The target was the ThiamineS protein from Desulfurococcus, or possibly one domain of it. Its site was a patch of strands and loops mixing aromatic, aliphatic and polar side chains, and the binder was a helical miniprotein of 76 residues.

Target sequence: MRIIVKAYSIFSDFIGGEVEISLDRDITVGELLEYLRGSYGMPQEPKPVVLVNGEITGLDRVLRNGDIVYIAPPFSGG

Starting binder: PSAREREGESLLLQIWQELVRIDEILRRPGMTEGEARQVRRGFRRADRLFRRAEEEDPESGLRQLREMLREVRRLQ

Structure prediction before any mutation:
């Protein structure tokens, strides 16, 4: 499985803005965020807002081959 | 109330969603005429939403979104 992760604002500094990730199994959005923390040191505070294929998603969304995951900090959560 | 709350609290989020939709279209190796129209409409809607956001609350979140918009426009 191959996915593209594009991070914005404070999160972009950790992964160079965009990274392609190859995985040998299906993972959830939550597992991806833990992978990014472990592999790239990306924080999970403030809690990221995540879009997959144009849709806001929760941590339980299962990622599929070819998905593009967009990650940004909350814009209105203060 | 839900639609109004979504509009007010999520104005910046709506801008980001438009930019993301544009980015997805621009990443494809080929773009149809219909997709090109979607991109143009998306930029116009994002610009309109930016104007509304600037009128209501010129916070640092708009700076980040403006930078993202600039990056997406570079792909054209």
């Amino acid at each position: 499985m191959r996915i593209i992760v594009k991070a914005y604002s404070i999160f972009s500094d950790f992964i160079g803005g965009e990274v392609e990730i190859s995985l040998d199994r299906d993972i959830t959005v939550g597992e991806l965020l833990e992978y990014l923390r472990g592999s790239y040191g990306m924080p999970q505070e403030p809690k990221p807002v995540v879009l997959v294929n144009g849709e806001i998603t929760g941590l339980d969304r299962v990622l599929r081959n070819g998905d593009i995951v967009y990650i940004a900090p909350p814009f209105s959560g203060g | 109330p839900s639609a109004r709350e979504r509009e007010g609290e999520s104005l910046l989020l709506q801008i980001w969603q438009e930019l993301v939709r544009i980015d997805e279209i621009l990443r494809r190796p080929g773009m149809t005429e219909g997709e090109a129209r979607q991109v143009r409409r998306g930029f116009r809607r994002a610009d309109r939403l930016f104007r509304r956001a600037e009128e209501e609350d010129p916070e640092s979140g708009l700076r980040q979104l403006r930078e993202m918009l600039r990056e997406v426009r570079r792909l054209q």

Binder helix 1 laid Trp16 against target Tyr8, Val49, Leu51, Tyr70, Ile71, Ala72 and Phe75, while helix 3 reached target Tyr8, Ser9 and Phe75. Each variant was made from, and compared with, the parent sequence, meaning the best binder so far. All structures and binding outcomes here were computer predictions, not measurements.

## Variant 1

In helix 1, p.Glu9Gln was predicted to be damaging. Glu9 had only grazed target Ser76, and the variant could not be placed reliably, so contacts left the result unexplained.

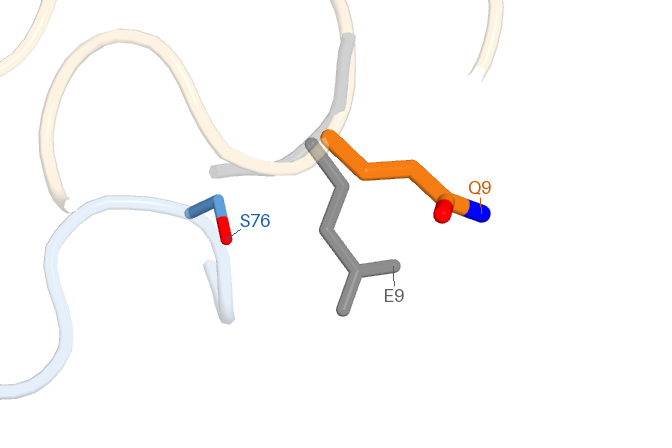
Overlay of p.Glu9Gln on the parent's pose near target Ser76, with the old side chain gray, the new one orange and target residues blue. Only one of the repeated predictions is pictured each time, with dashes for its possible hydrogen bonds; the text follows the consensus of the predictions, so the two can differ.

## Variant 2

The loop mutation p.Asp57Val greatly improved the modelled interface and was carried forward. Neither side chain touched the target steadily, so the benefit may have come through the binder's own conformation.

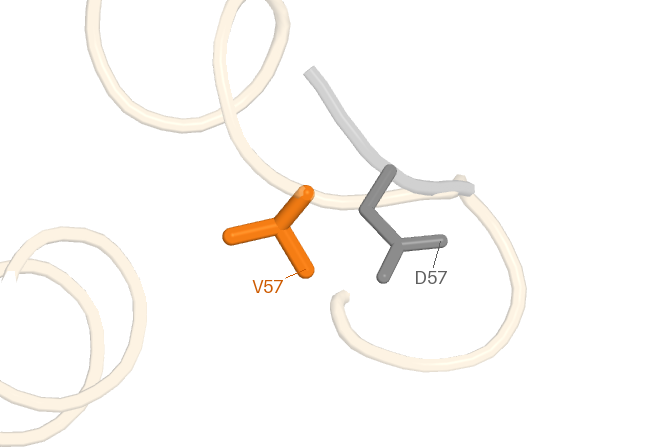
The p.Asp57Val site, with no target residue close enough to draw.

## Variant 3

Combining p.Glu9Asp and p.Arg21Pro in helix 1 made predicted binding much weaker. Glu9 had contacted target Ser76, while Arg21 had hydrogen-bonded to the target's Gly54 backbone and paired with its Glu55. No dependable pose emerged, possibly because proline disrupted the helix.

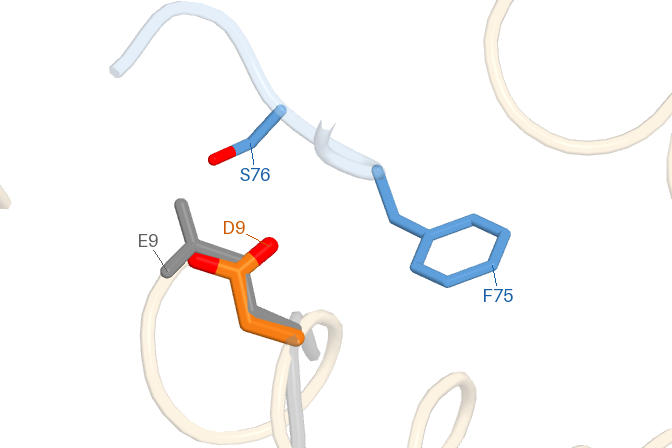
Overlay of p.Glu9Asp on the parent's pose, beside target Phe75 and Ser76.

## Variant 4

With p.Trp16Phe and p.Asp23Trp in helix 1, the modelled interface deteriorated sharply. The binder shifted, and the smaller Phe16 retained only target Leu51, Tyr70 and Ala72. Asp23 had formed a salt bridge with target Lys6 and a hydrogen bond to target Tyr70, whereas Trp23 lay against target Pro73 and Phe75. Either mutation could have caused the shift.

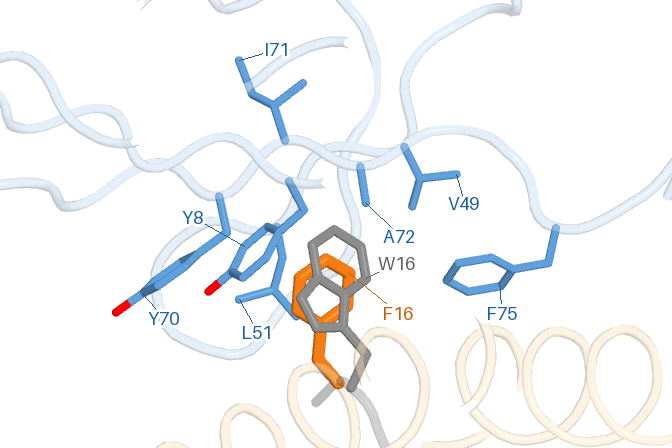
Mutation p.Trp16Phe among target residues including Tyr8, Leu51, Tyr70 and Phe75.

## Variant 5

Alone, p.Asp23Ile weakened predicted binding. Nonpolar isoleucine could not reproduce the bonds to target Lys6 and Tyr70, and binder Glu71 also lost its salt bridge to that lysine. New contacts elsewhere along helix 1 apparently did not compensate.

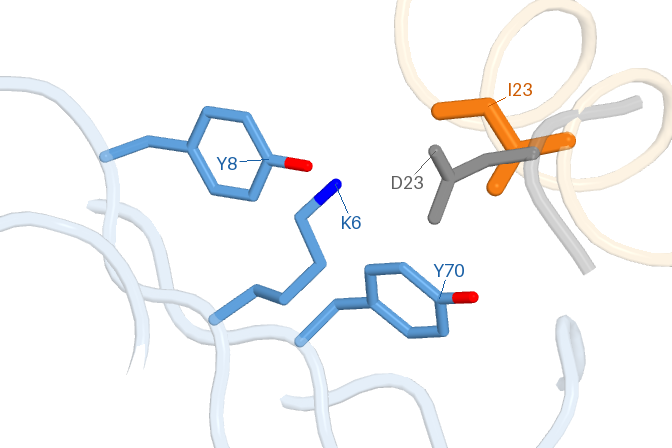
Mutation p.Asp23Ile with target Lys6, Tyr8 and Tyr70.

## Variant 6

The charge reversal p.Glu9Lys was predicted to be damaging. Both side chains rested against target Ser76, so the contacts offered no explanation.

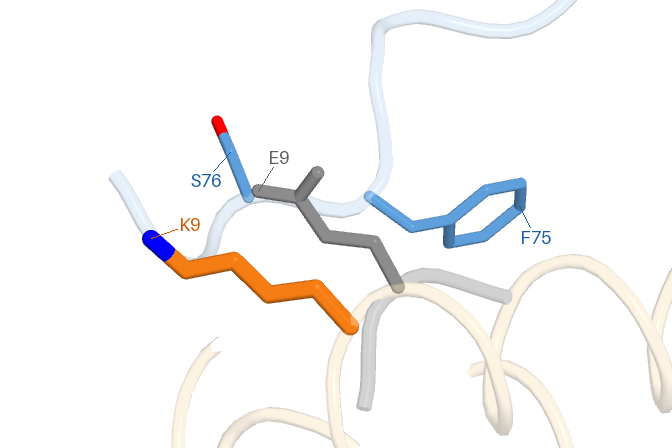
Mutation p.Glu9Lys beside target Phe75 and Ser76.

## Variant 7

Pairing p.Glu24Ser in helix 1 with p.Gln64Val in helix 3 gave weaker predicted binding. Ser24 stayed against target Asn53 but traded packing against target Tyr70 for a hydrogen bond from its own backbone. Val64 lost glutamine's contact with target Ser9. Either shorter side chain may have lacked the necessary reach.

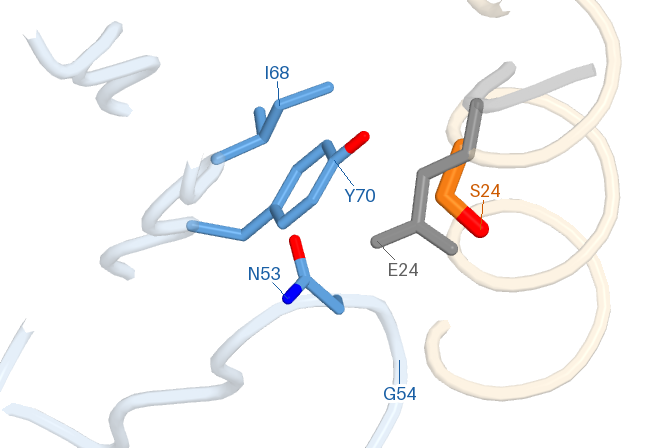
Mutation p.Glu24Ser with target Asn53, Gly54, Ile68 and Tyr70.

## Variant 8

Together, p.Glu9Gln and p.Val20Ala in helix 1 were predicted to be severely damaging. Gln9 merely brushed target Phe75 and Ser76. Ala20 kept target Tyr70 but lost target Leu51, and binder Trp16 lost target Tyr8, suggesting looser central packing in this background.

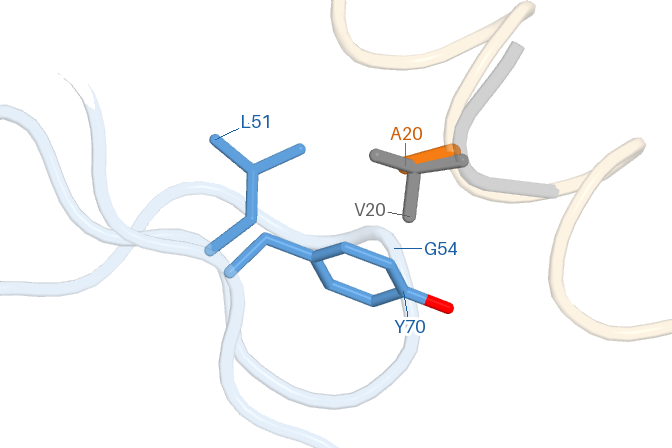
Mutation p.Val20Ala with target Leu51, Gly54 and Tyr70.

## Variant 9

Predicted binding was far weaker with p.Asp23Gly in helix 1 and p.Glu71Trp in helix 3. Both carboxylates that had paired with target Lys6 were gone, a plausible reason why no reliable pose remained.

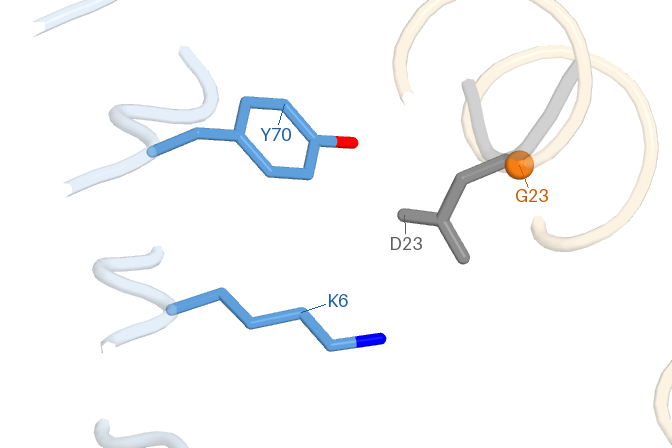
Overlay of p.Asp23Gly on the parent's pose, near target Lys6 and Tyr70.

## Variant 10

The modelled interface deteriorated greatly with p.Asp23Ala and p.Leu65Pro. Alanine lacked the group that had engaged target Lys6 and Tyr70, while proline replaced a leucine touching target Phe75 and may have distorted helix 3. The binder's placement was uncertain.

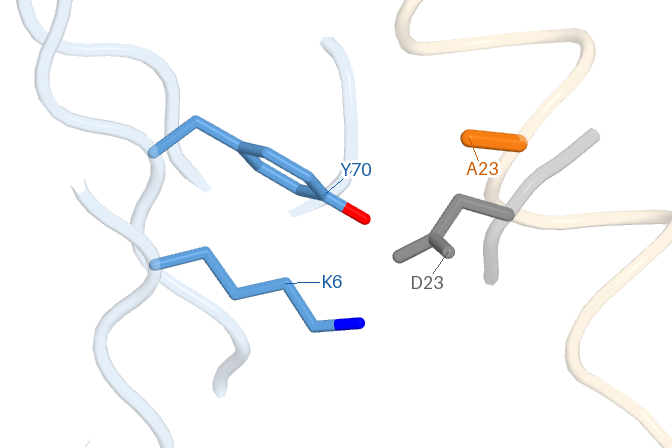
Mutation p.Asp23Ala near target Lys6 and Tyr70.

## Variant 11

In helix 3, p.Gln64Arg weakened predicted binding. Glutamine had rested on target Ser9, whereas arginine only skimmed it and target Pro73, Pro74 and Phe75. The long, positive side chain seemed to find no settled partner.

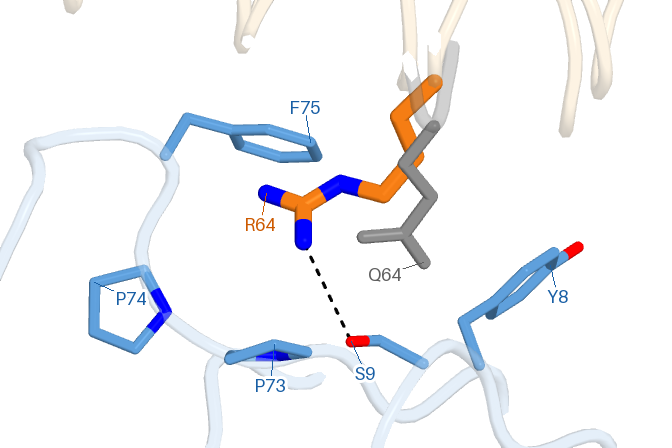
Mutation p.Gln64Arg with target Tyr8, Ser9, Pro73, Pro74 and Phe75.

## Variant 12

The mutation p.Val20Ile was predicted to be highly damaging. Valine had fitted against target Leu51 and Tyr70. One extra carbon may have crowded that spot, though there was no trustworthy pose to confirm it.

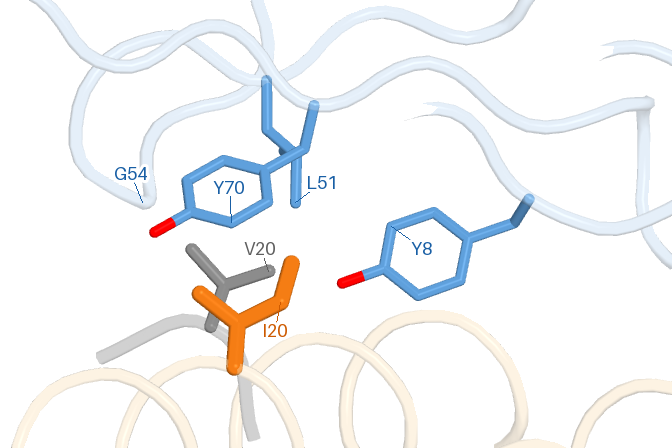
Mutation p.Val20Ile with target Tyr8, Leu51, Gly54 and Tyr70.

## Variant 13

With p.Glu71Met in helix 3, predicted binding became much weaker. Neutral methionine could not replace the salt bridge to target Lys6, and the pose became uncertain, suggesting that the charge mattered in this parent sequence.

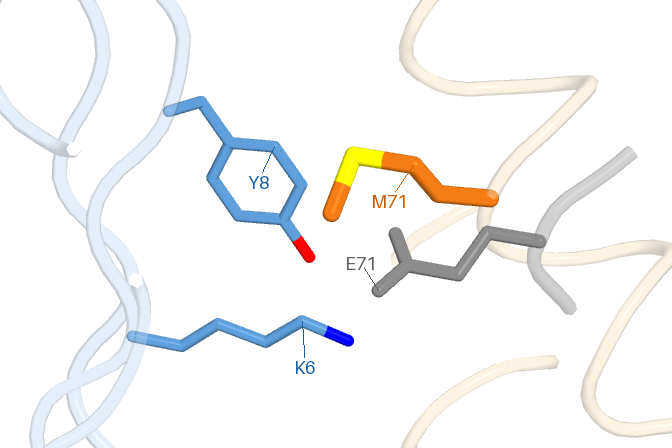
Mutation p.Glu71Met near target Lys6 and Tyr8.

## Variant 14

Combining p.Glu24Thr and p.Gln64Glu was predicted to be highly advantageous, and both joined Val57 in the parent sequence. Thr24 kept target Asn53 and replaced packing against target Tyr70 with backbone and side-chain hydrogen bonds. Glu64 stayed on target Ser9, bonded to its backbone and also reached target Tyr8. The added hydrogen bonds probably helped, but neither mutation was tested alone.

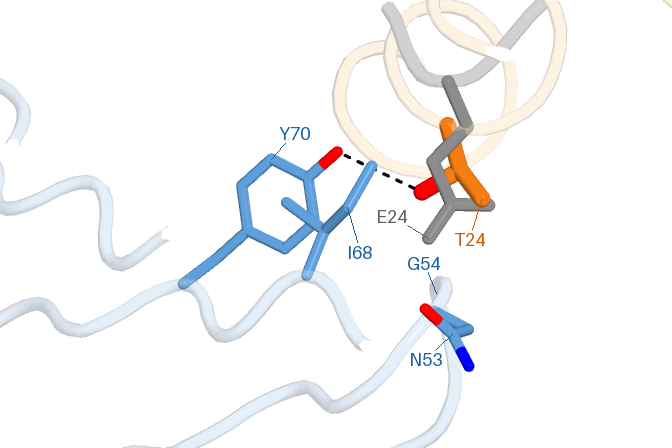
Mutation p.Glu24Thr with target Asn53, Gly54, Ile68 and Tyr70.

## Variant 15

The modelled interface deteriorated with p.Arg27Ala in helix 1 and p.Leu62Val in helix 3. Arg27, despite lying against the positive target Lys6, had paired with target Glu18 and contacted target Ile68, which alanine scarcely reached. Position 62 had no steady target contact either way, making the lost arginine the likelier cause.

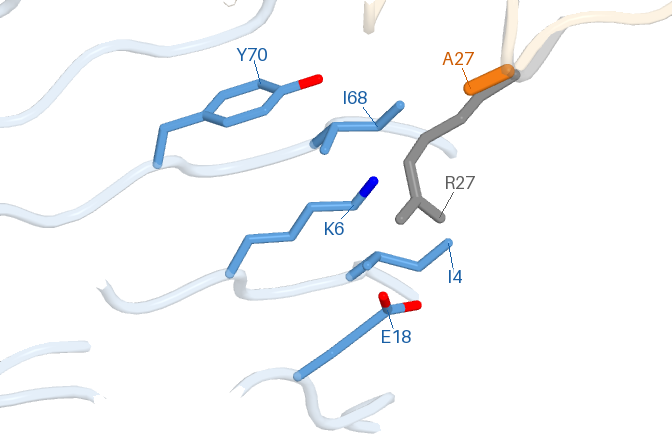
Mutation p.Arg27Ala among target residues including Lys6, Glu18 and Ile68.

## Variant 16

Together, p.Arg21His in helix 1 and p.Met68Asp in helix 3 were predicted to be tolerated, with no clear gain, and were not kept. His21 lost arginine's contact with target Gly54, while Asp68 touched target Tyr8 as methionine had. Both positions seemed fairly permissive.

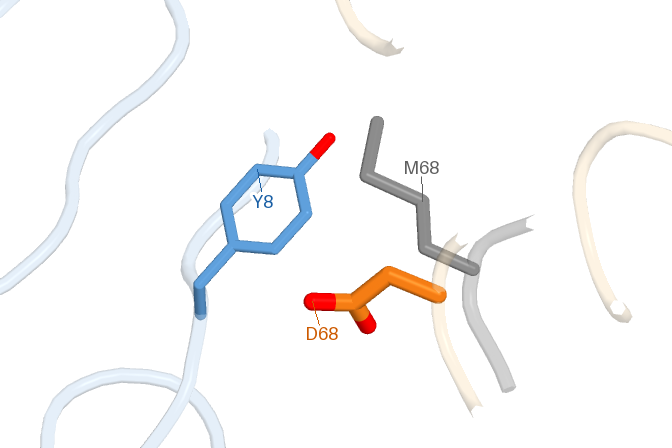
Mutation p.Met68Asp beside target Tyr8.

## Variant 17

Predicted binding was far weaker after p.Val20Leu. Leucine added target Tyr8 to valine's contacts, but binder Trp16 lost target Val49, Leu51 and Tyr70. The larger side chain apparently displaced the tryptophan one helical turn away.

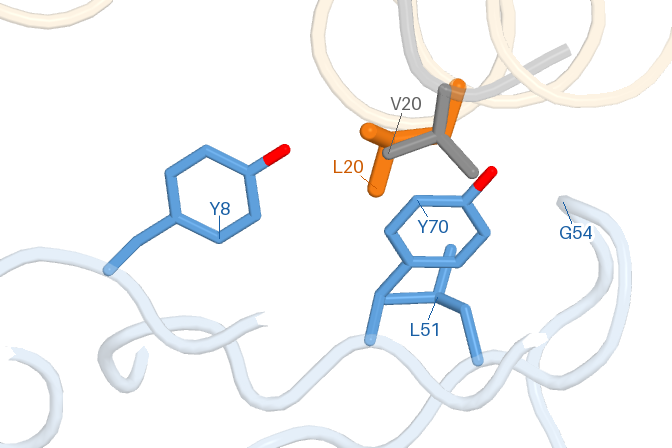
Mutation p.Val20Leu with target Tyr8, Leu51, Gly54 and Tyr70.

## Variant 18

Applied to the current parent sequence, p.Glu9Gln and p.Val20Ala strengthened predicted binding and were kept. Gln9 held target Phe75 and added target Ser76. Ala20 lost target Leu51 but stayed against target Tyr70 and bonded to it through its own backbone, while binder Gln17 gained a hydrogen bond to target Glu55. The same pair had been severely damaging in the prediction for variant 8, so its effect appeared to depend on Thr24, Glu64 or both.

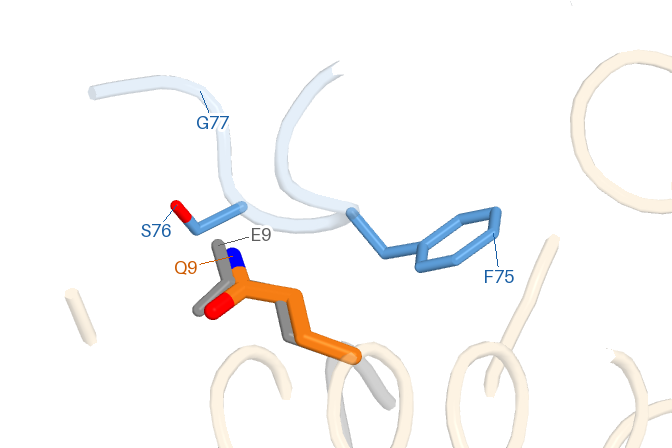
Mutation p.Glu9Gln with target Phe75, Ser76 and Gly77.

## Variant 19

In helix 1, p.Leu12Phe and p.Leu13Tyr left predicted binding essentially unchanged and were not retained. Both positions still touched target Phe75, and Tyr13 bonded to its backbone while exchanging target Ile56 for target Val49. Binder Trp16 lost its own contact with that phenylalanine, so gains and losses may have cancelled.

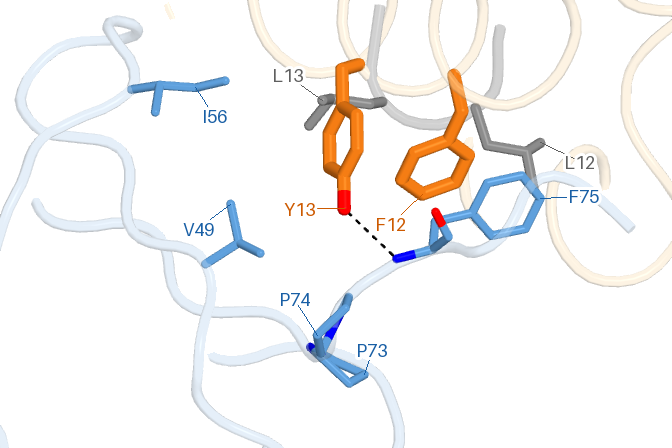
Mutations p.Leu12Phe and p.Leu13Tyr with target Val49, Ile56, Pro73, Pro74 and Phe75.

## What the predictions favored

The best design was variant 18, carrying p.Glu9Gln, p.Val20Ala, p.Glu24Thr, p.Asp57Val and p.Gln64Glu. Its interface was modelled with confidence, and its predicted binding was far stronger than that of the starting binder.

Final binder: PSAREREGQSLLLQIWQELARIDTILRRPGMTEGEARQVRRGFRRADRLFRRAEEEVPESGLRELREMLREVRRLQ

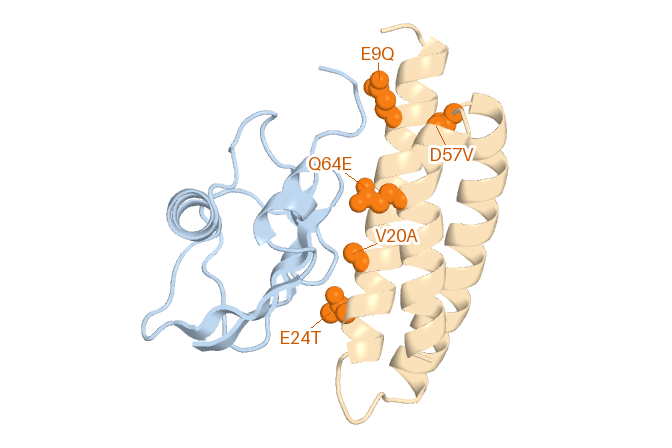
The final complex, with the target pale blue, the binder pale orange and side chains differing from the start as orange spheres.

The predictions favored a large aromatic at binder position 16, with tryptophan spanning the target's hydrophobic patch, and a small neighbor at position 20. Alanine there, paired with Gln9, helped only once Thr24 and Glu64 were present.

Around that center, they favored polar partners: binder Asp23 for target Lys6 and Tyr70, probably binder Arg27 for target Glu18, and binder Thr24 with Glu64 for hydrogen bonds to target Tyr70 and the target's Ser9 backbone. Binder Glu71 was preferred where tested, although its salt bridge was not among the final contacts, and binder Val57 helped without steadily touching the target.

Changes to avoid, according to the predictions, were isoleucine or leucine at binder position 20, lysine at 9, arginine at 64, removal of the acids near target Lys6 and, probably, proline within the helices.